Fitting a nanobody to the UL24 homolog of equine herpesvirus 2

A surface that mixes nonpolar side chains with polar groups poses a chemical problem: a binder must cover the former without stripping water from the latter and leaving them unpaired. The strands and loops of this site on the UL24 homolog of equine herpesvirus 2 presented such a mixture to a nanobody. All structures and changes in binding described here came from computation, not measurement.

Target sequence: MALNFKADTSALSRLPTKRKLAGQKAHLEMYRKLAKYSSVGHLLKFLAIDHPCPTRCQLKIFFEVCLGNRIADCVILLSCGETRLCYIIELKTCMSDSPSMYNETRLCQRSQGLCQLSDALRFISFNAPAGRQKWHLVPHLIFKSQRGLKTIYTETPQFPTNIIHSSPDKLASFFFSRADREVSEKVHAPDAGGQEKMAAKRRLLVPKSKALRARRQRLIERNKKACFKSQEKRARR

Starting nanobody: QLQLVESGGGLVQAGGSMRLSCAASRNIFFRVVGWHRQAPGKQRELVAKIFIELTLYADSVKGRFTISRDNTKNTVYLQMNSLKVEDTAVYYCAARRSLFEGPYWGQGTQVTVSS

The predicted pose of the binder on its target:
């Protein structure tokens, strides 16, 4: 039979647009903070990554990177001496800053995020440009509050394939060409140097930036629908 | 559940060397693994930690201790050289995947450095 609290459901259906916009604002706010850090250590601490942070590291960061059927919120290339890490970051935002993951919505977001990371890593493994340097692919799922960007939960899942061989310059170009131009401009405004670099890369790959944005939007909507169906199945049991 | 088993401790003379091992029951590749120590009457302190190939050392052990890992054995090592009496402690291995899980601790291994 039909669900019986439609008035509250109707009010919640009007909220999805406001919640979607609030989530997009929280993502952009996070990206702007990540882009402003001058210290690799402070950047990693903001991401709640608790591992050694050498003092001599080179870092490159890319936002909303199209990786096949998935869009990674952030990709970070970190080079520390001979060690090379490629972080693939999936960000989930929460209305509440409660620390509990015991919440059906958050558990669904976690499952979706792990699938997104698995697919993104597989895409990188098959499509990254070949090279001699070893890179460790490090998937990172992080839940942040929408207000204040407090860290609620993080997870670094392990998937079967987590090593690739690629040259640093070609790999950076691979991610640069797949990064969302509009988001990158908003994050780096008014940095004219950054905008010029992104525009030059986009001109070399012009058709894909518009297609990637359209593909990104379709993927977002598909993922929301899949999460809703999973919740519906559990509720019927 | 992840289990950690330390081994390699014992009695050694000052200036000597010793290697500790931390064997894990499950894959620890993406876990931050650390060695901690607790001397009598003192709080447990970090000695060294490793993530993949990235390492960090306490100032008191830099240049004397080396943390390393063998992924084929799911084992992390602590090579301790130029040992001092002040290094006498119970040494614990700890591992965590994120700040919101664990850490998982081993039972510890005694290291005693005699003068």
């Amino acid at each position: 039979m039909a669900l019986n609290f439609k008035a509250d459901t109707s009010a919640l259906s009007r909220l999805p647009t406001k919640r979607k916009l609030a989530g997009q604002k929280a993502h952009l706010e996070m990206y702007r903070k990540l882009a402003k850090y001058s210290s690799v250590g402070h950047l990693l601490k903001f991401l709640a990554i608790d591992h050694p942070c050498p003092t001599r590291c080179q870092l490159k960061i890319f936002f909303e990177v199209c990786l096949g059927n998935r869009i990674a919120d952030c990709v970070i290339l970190l080079s520390c001496g001979e060690t090379r890490l490629c972080y693939i970051i999936e960000l989930k935002t929460c209305m509440s800053d409660s620390p509990s993951m015991y919440n059906e919505t958050r558990l669904c977001q976690r499952s979706q995020g792990l699938c997104q990371l698995s697919d993104a890593l597989r895409f990188i493994s098959f499509n990254a440009p070949a090279g001699r340097q070893k890179w460790h692919l490090v998937p990172h799922l992080i839940f942040k509050s929408q207000r204040g960007l407090k860290t609620i939960y993080t997870e670094t899942p392990q998937f079967p394939t987590n090593i690739i061989h690629s040259s640093p310059d070609k790999l950076a170009s691979f991610f640069f060409s797949r990064a969302d131009r509009e988001v990158s401009e908003k994050v780096h405004a008014p940095d004219a140097g950054g905008q010029e670099k992104m525009a030059a890369k986009r001109r070399l790959l012009v058709p894909k930036s518009k297609a990637l944005r359209a593909r990104r939007q379709r993927l977002i909507e598909r993922n929301k629908k899949a999460c809703f169906k999973s919740q519906e199945k559990r509720a019927r049991r | 559940q992840l289990q950690l088993v330390e081994s390699g401790g014992g009695l050694v003379q000052a200036g000597g060397s010793m290697r500790l091992s931390c064997a894990a029951s499950r894959n620890i590749f993406f876990r931050v693994v650390g060695w901690h120590r607790q001397a009598p009457g003192k709080q447990r302190e970090l000695v060294a930690k490793i993530f993949i190939e990235l390492t960090l050392y306490a100032d008191s052990v830099k240049g004397r201790f080396t943390i390393s890992r063998d992924n084929t054995k799911n084992t992390v090592y602590l090579q301790m050289n130029s040992l001092k009496v002040e290094d006498t402690a119970v040494y614990y291995c700890a591992a965590r995947r994120s700040l919101f899980e664990g850490p998982y601790w081993g039972q510890g291994t005694q290291v005693t450095v005699s003068s």

Residues were numbered sequentially along each chain, not by an antibody scheme. Each variant was compared with the baseline, the best design up to that point.

The S98→N variant, altered in CDR3, was predicted to bind about as well as the starting design. Asparagine kept serine's hydrogen bond to the backbone of target T154, which may have offset its looser fit against that residue. Serine was retained.

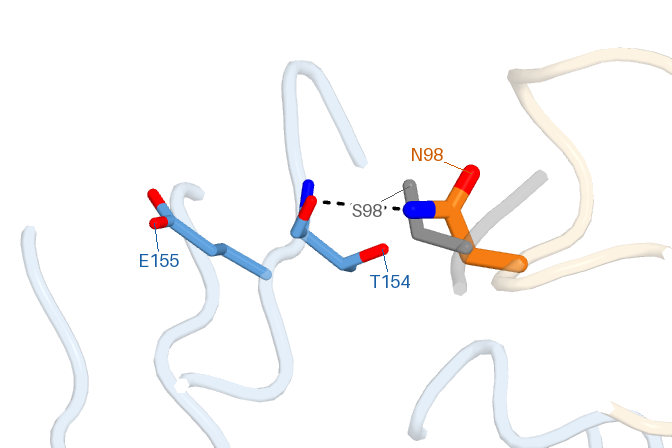
S98→N beside target T154 and E155, with the old side chain gray, the new one orange and target residues blue. In every panel, a dashed line is a polar contact in that particular model; a bond that most other predictions lack is treated as absent in the text.

With F29→Y in CDR1, predicted engagement of the target intensified greatly. Phenylalanine had rested against target H136. Tyrosine kept that contact, added a hydrogen bond to the histidine and reached target Q158 and N162. Its hydroxyl probably suited the ring to these polar neighbors. This variant became the baseline.

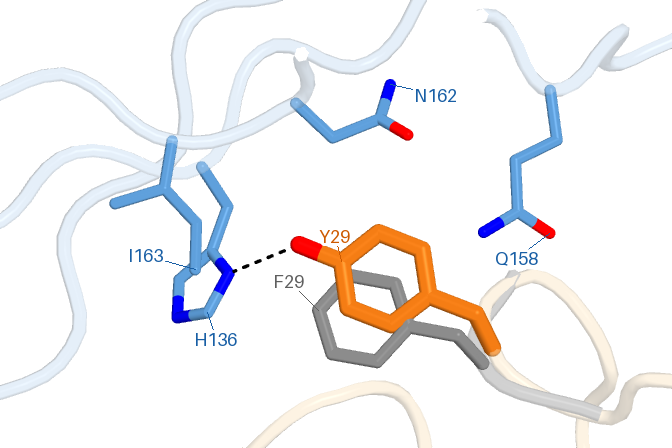
F29→Y with target H136, Q158, N162 and I163.

The binder was next modified by Y29→R, and its computed affinity held about steady. Arginine hydrogen-bonded to target H136 and N162 but lost tyrosine's close fit against H136 and Q158. Polar bonding may have compensated for packing in this setting. Tyrosine stayed.

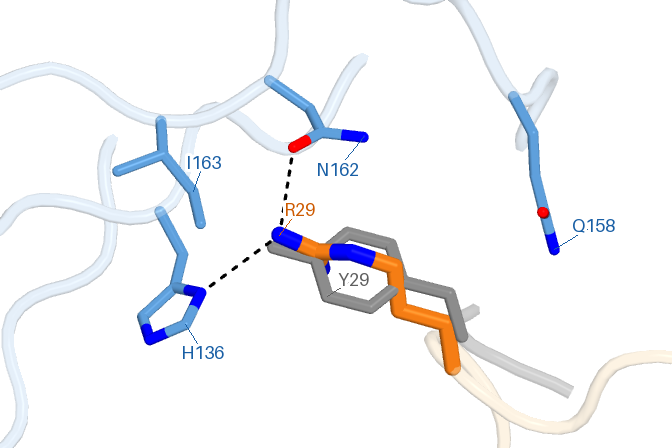
Y29→R with target H136, Q158, N162 and I163.

Carrying L56→S in CDR2, the binder formed a stronger predicted interaction than the baseline. Both side chains touched target P52, while binder F100 gained contact with target T154. A small polar residue may be easier to accommodate here, but the contacts offered no clear explanation. The change was carried forward.

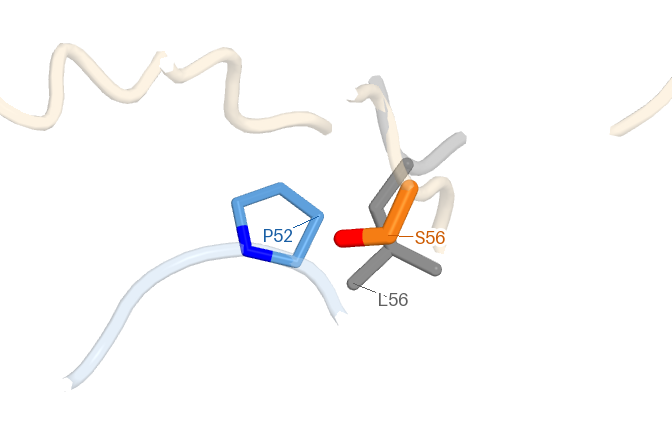
L56→S beside target P52.

The CDR3 change F100→A was classed as roughly neutral for predicted affinity. The ring had lain along target T151, I152, Y153 and T154, whereas alanine reached only T154. Contacts shifted elsewhere too, without clearly explaining why the loss was tolerated. Phenylalanine was kept.

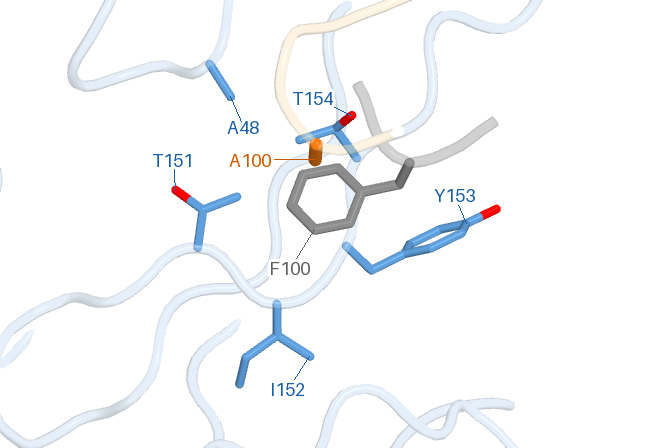
F100→A with target A48 and T151 through T154.

The Y29→T variant, built from the same baseline, was modelled as the weaker binder. Threonine only grazed target Q158, giving up the hydrogen bond to target H136 and the surrounding packing. It was probably too short to span the gap, and was set aside.

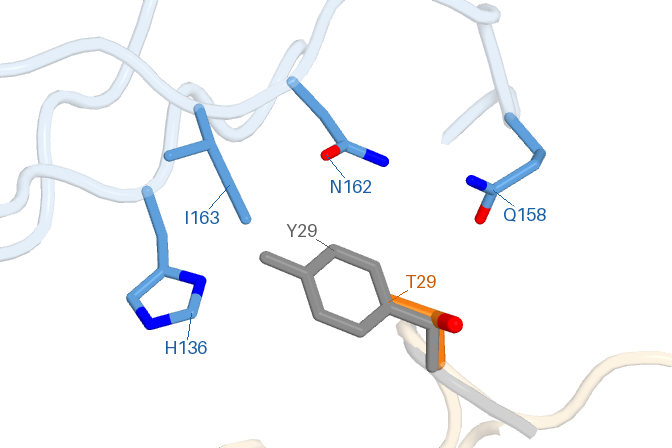
Y29→T with target H136, Q158, N162 and I163.

Against the baseline, the CDR1 variant R31→Y was predicted to be a slightly stronger binder. Neither residue made lasting contact with the target, so any benefit was presumably indirect; binder F51 did gain contact with target L85. The change joined Y29 and S56 in the baseline.

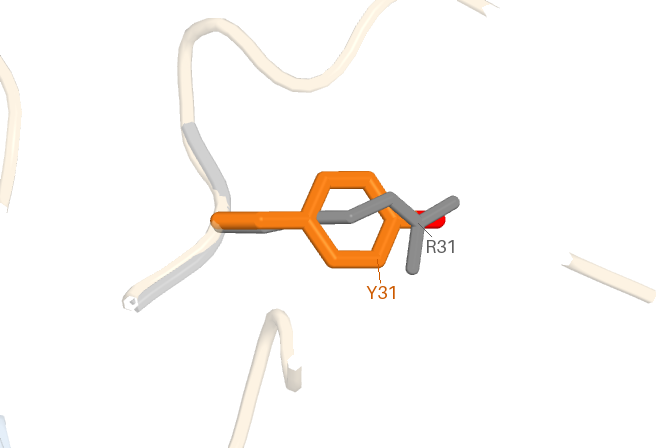
R31→Y, with no target residue near enough to be drawn.

Modelled engagement by the F100→Y variant waned. Tyrosine preserved the contacts from target T151 to T154 and added a hydrogen bond to the T151 backbone. Elsewhere, however, binder Y29, E53 and L54 lost packing against target H136, T83 and C80, respectively. The new bond may have come at the expense of the wider fit, and the change was dropped.

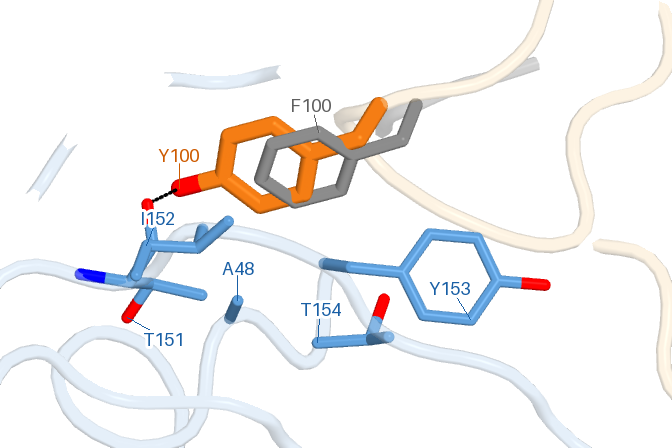
F100→Y with target A48 and T151 through T154.

When CDR2 was modified by L54→M, expected affinity stayed much the same. Like leucine, methionine touched target P54 and T83, but it exchanged target C80 for H51 and L85. Binder E53 also lost its hydrogen bond to target T83. The trade appeared even, and leucine remained.

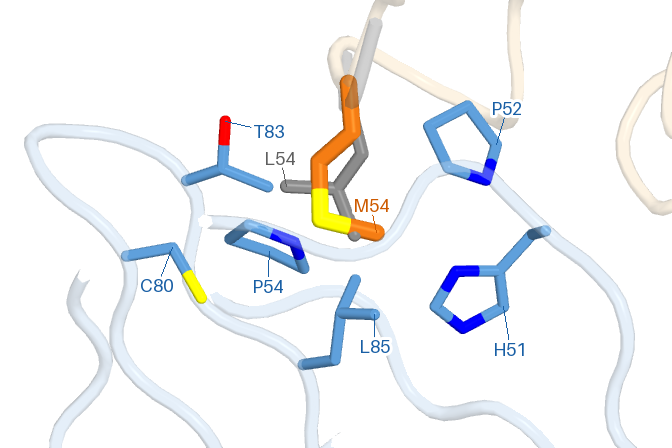
L54→M among target H51, P52, P54, C80, T83 and L85.

Carrying F100→A, now alongside Y31, the binder formed a weaker predicted interaction than the baseline. Of the target stretch that the ring had covered, alanine touched only Y153. The earlier tolerance of this truncation thus did not carry over, although the contacts did not reveal why. Phenylalanine again stayed.

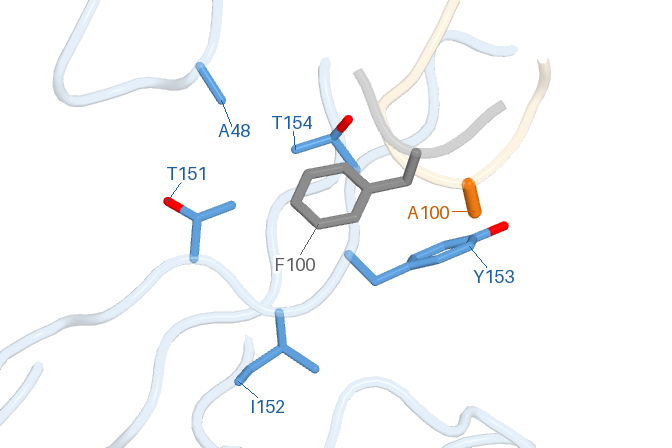
F100→A beside target A48 and T151 through T154.

The CDR2 change I52→Y was classed as reducing predicted affinity. Tyrosine met target L85 and H136 as isoleucine had, but binder Y29 lost its hydrogen bond to H136, and binder F30 lost contact with target V138. The larger ring may have crowded CDR1, and it was not adopted.

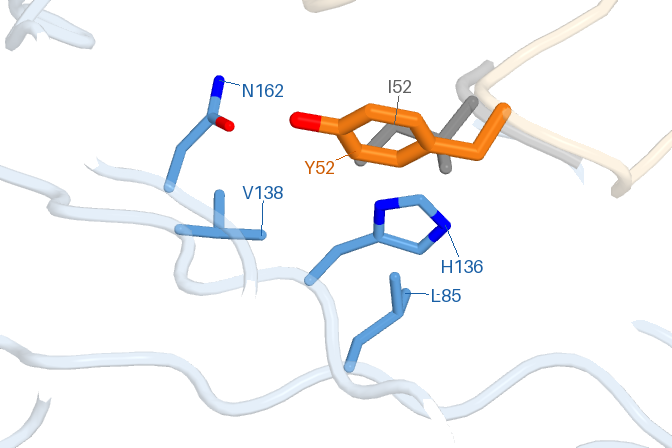
I52→Y with target L85, H136, V138 and N162.

Built next, the Y29→Q variant was computed to bind more weakly than the baseline. Glutamine merely brushed target H136, Q158 and N162, where tyrosine had fitted closely, and made no hydrogen bond to them. A polar group alone was apparently insufficient, so tyrosine remained.

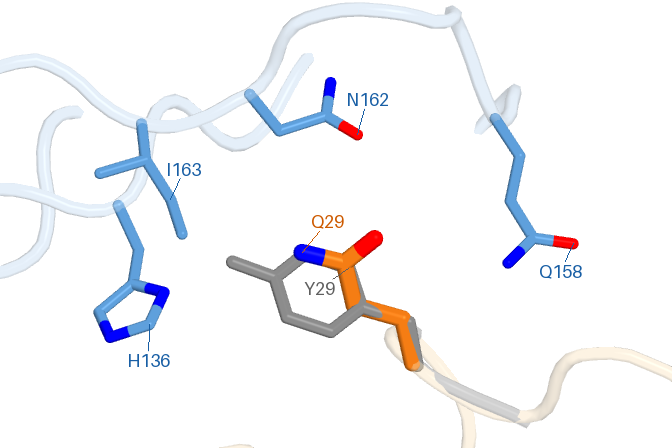
Y29→Q with target H136, Q158, N162 and I163.

Compared with the baseline, the CDR1 variant F30→N was predicted to be the weaker binder. Phenylalanine had covered target V138, P139, T156, P157, Q158 and N162. Asparagine offered a hydrogen bond to the T156 backbone, probably a poor return for uncovering valine and proline surfaces. The baseline stood.

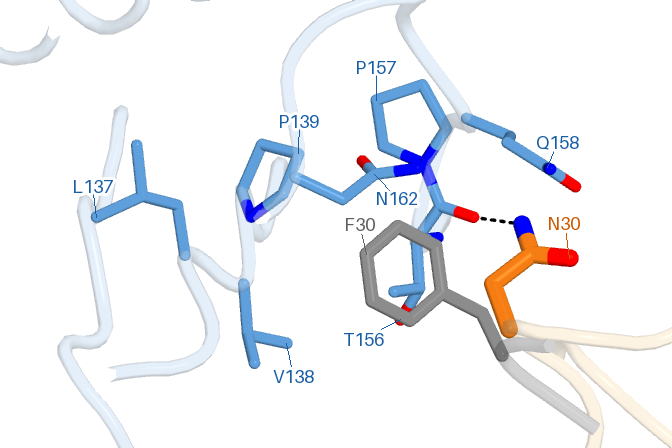
F30→N with target V138, P139, T156, P157, Q158 and N162.

When Y29→R was revisited with S56 and Y31 present, predicted engagement weakened. Arginine again hydrogen-bonded to target H136 and N162, and now touched I163, but lacked the ring's packing against H136 and Q158. Its polar bonds seemed an unreliable substitute, and tyrosine was kept.

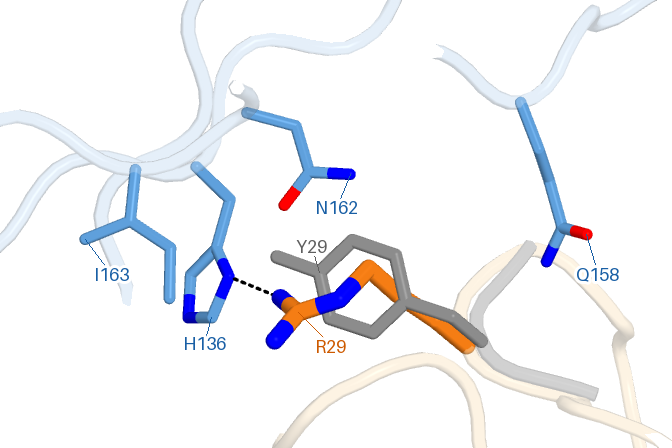
Y29→R beside target H136, Q158, N162 and I163.

Modified by F30→L, the binder roughly held its computed affinity. Leucine's packing narrowed to target T156 and Q158, while its backbone hydrogen-bonded to Q158 and binder F51 picked up target V138. Unlike asparagine, it may have preserved enough nonpolar cover. Phenylalanine was retained.

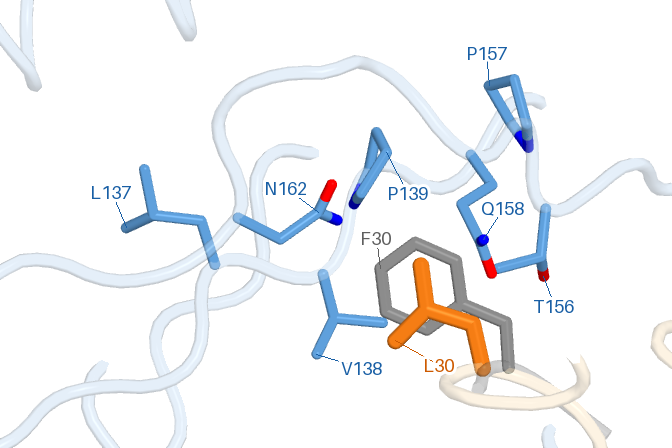
F30→L with target V138, P139, T156, P157, Q158 and N162.

With T55→Y in CDR2, the binder formed a predicted interaction that about matched the baseline's. Both residues only skimmed target P52, so the ring apparently found little to cover. Threonine stayed.

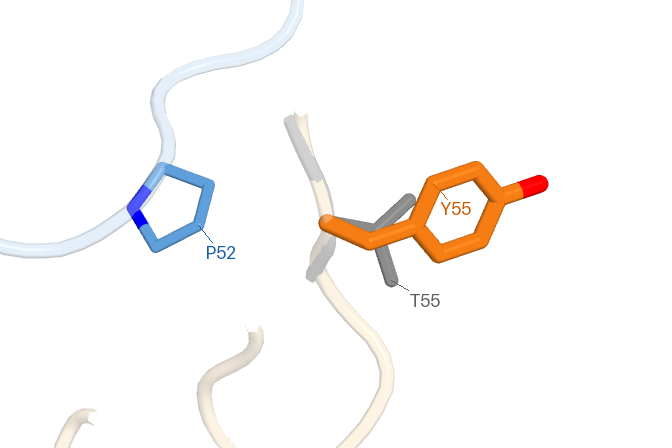
T55→Y beside target P52.

The best design overall combined F29→Y, L56→S and R31→Y. It was predicted to bind far better than the starting nanobody, and its interface was modelled with confidence.

Final sequence: QLQLVESGGGLVQAGGSMRLSCAASRNIYFYVVGWHRQAPGKQRELVAKIFIELTSYADSVKGRFTISRDNTKNTVYLQMNSLKVEDTAVYYCAARRSLFEGPYWGQGTQVTVSS

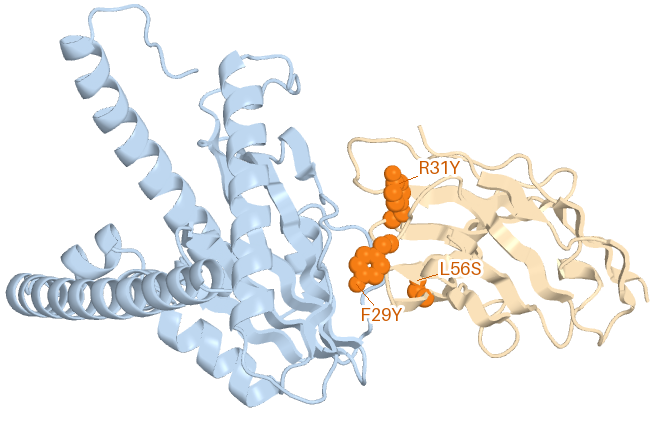
The final complex, with the target pale blue, the binder pale orange and the side chains that differ from the start as orange spheres.

The predictions favored tyrosine at binder position 29, where it both lay against and hydrogen-bonded to target H136. They favored a sizeable nonpolar residue, phenylalanine or leucine, at position 30, and phenylalanine at 100 along target T151 to T154. In CDR2 they preferred isoleucine to tyrosine at 52 and serine to leucine at 56, and accepted leucine or methionine at 54. Tyrosine at 31 helped slightly. Salt bridges from binder K49 and E53 to target D50 and K134, respectively, also featured in the modelled interface, but those positions were never varied.

The predictions disfavored threonine or glutamine at binder position 29, asparagine at 30 and tyrosine at 52 or 100, while arginine at 29 and alanine at 100 were neutral at best. On this surface, they favored an added hydrogen bond when the existing packing survived with it.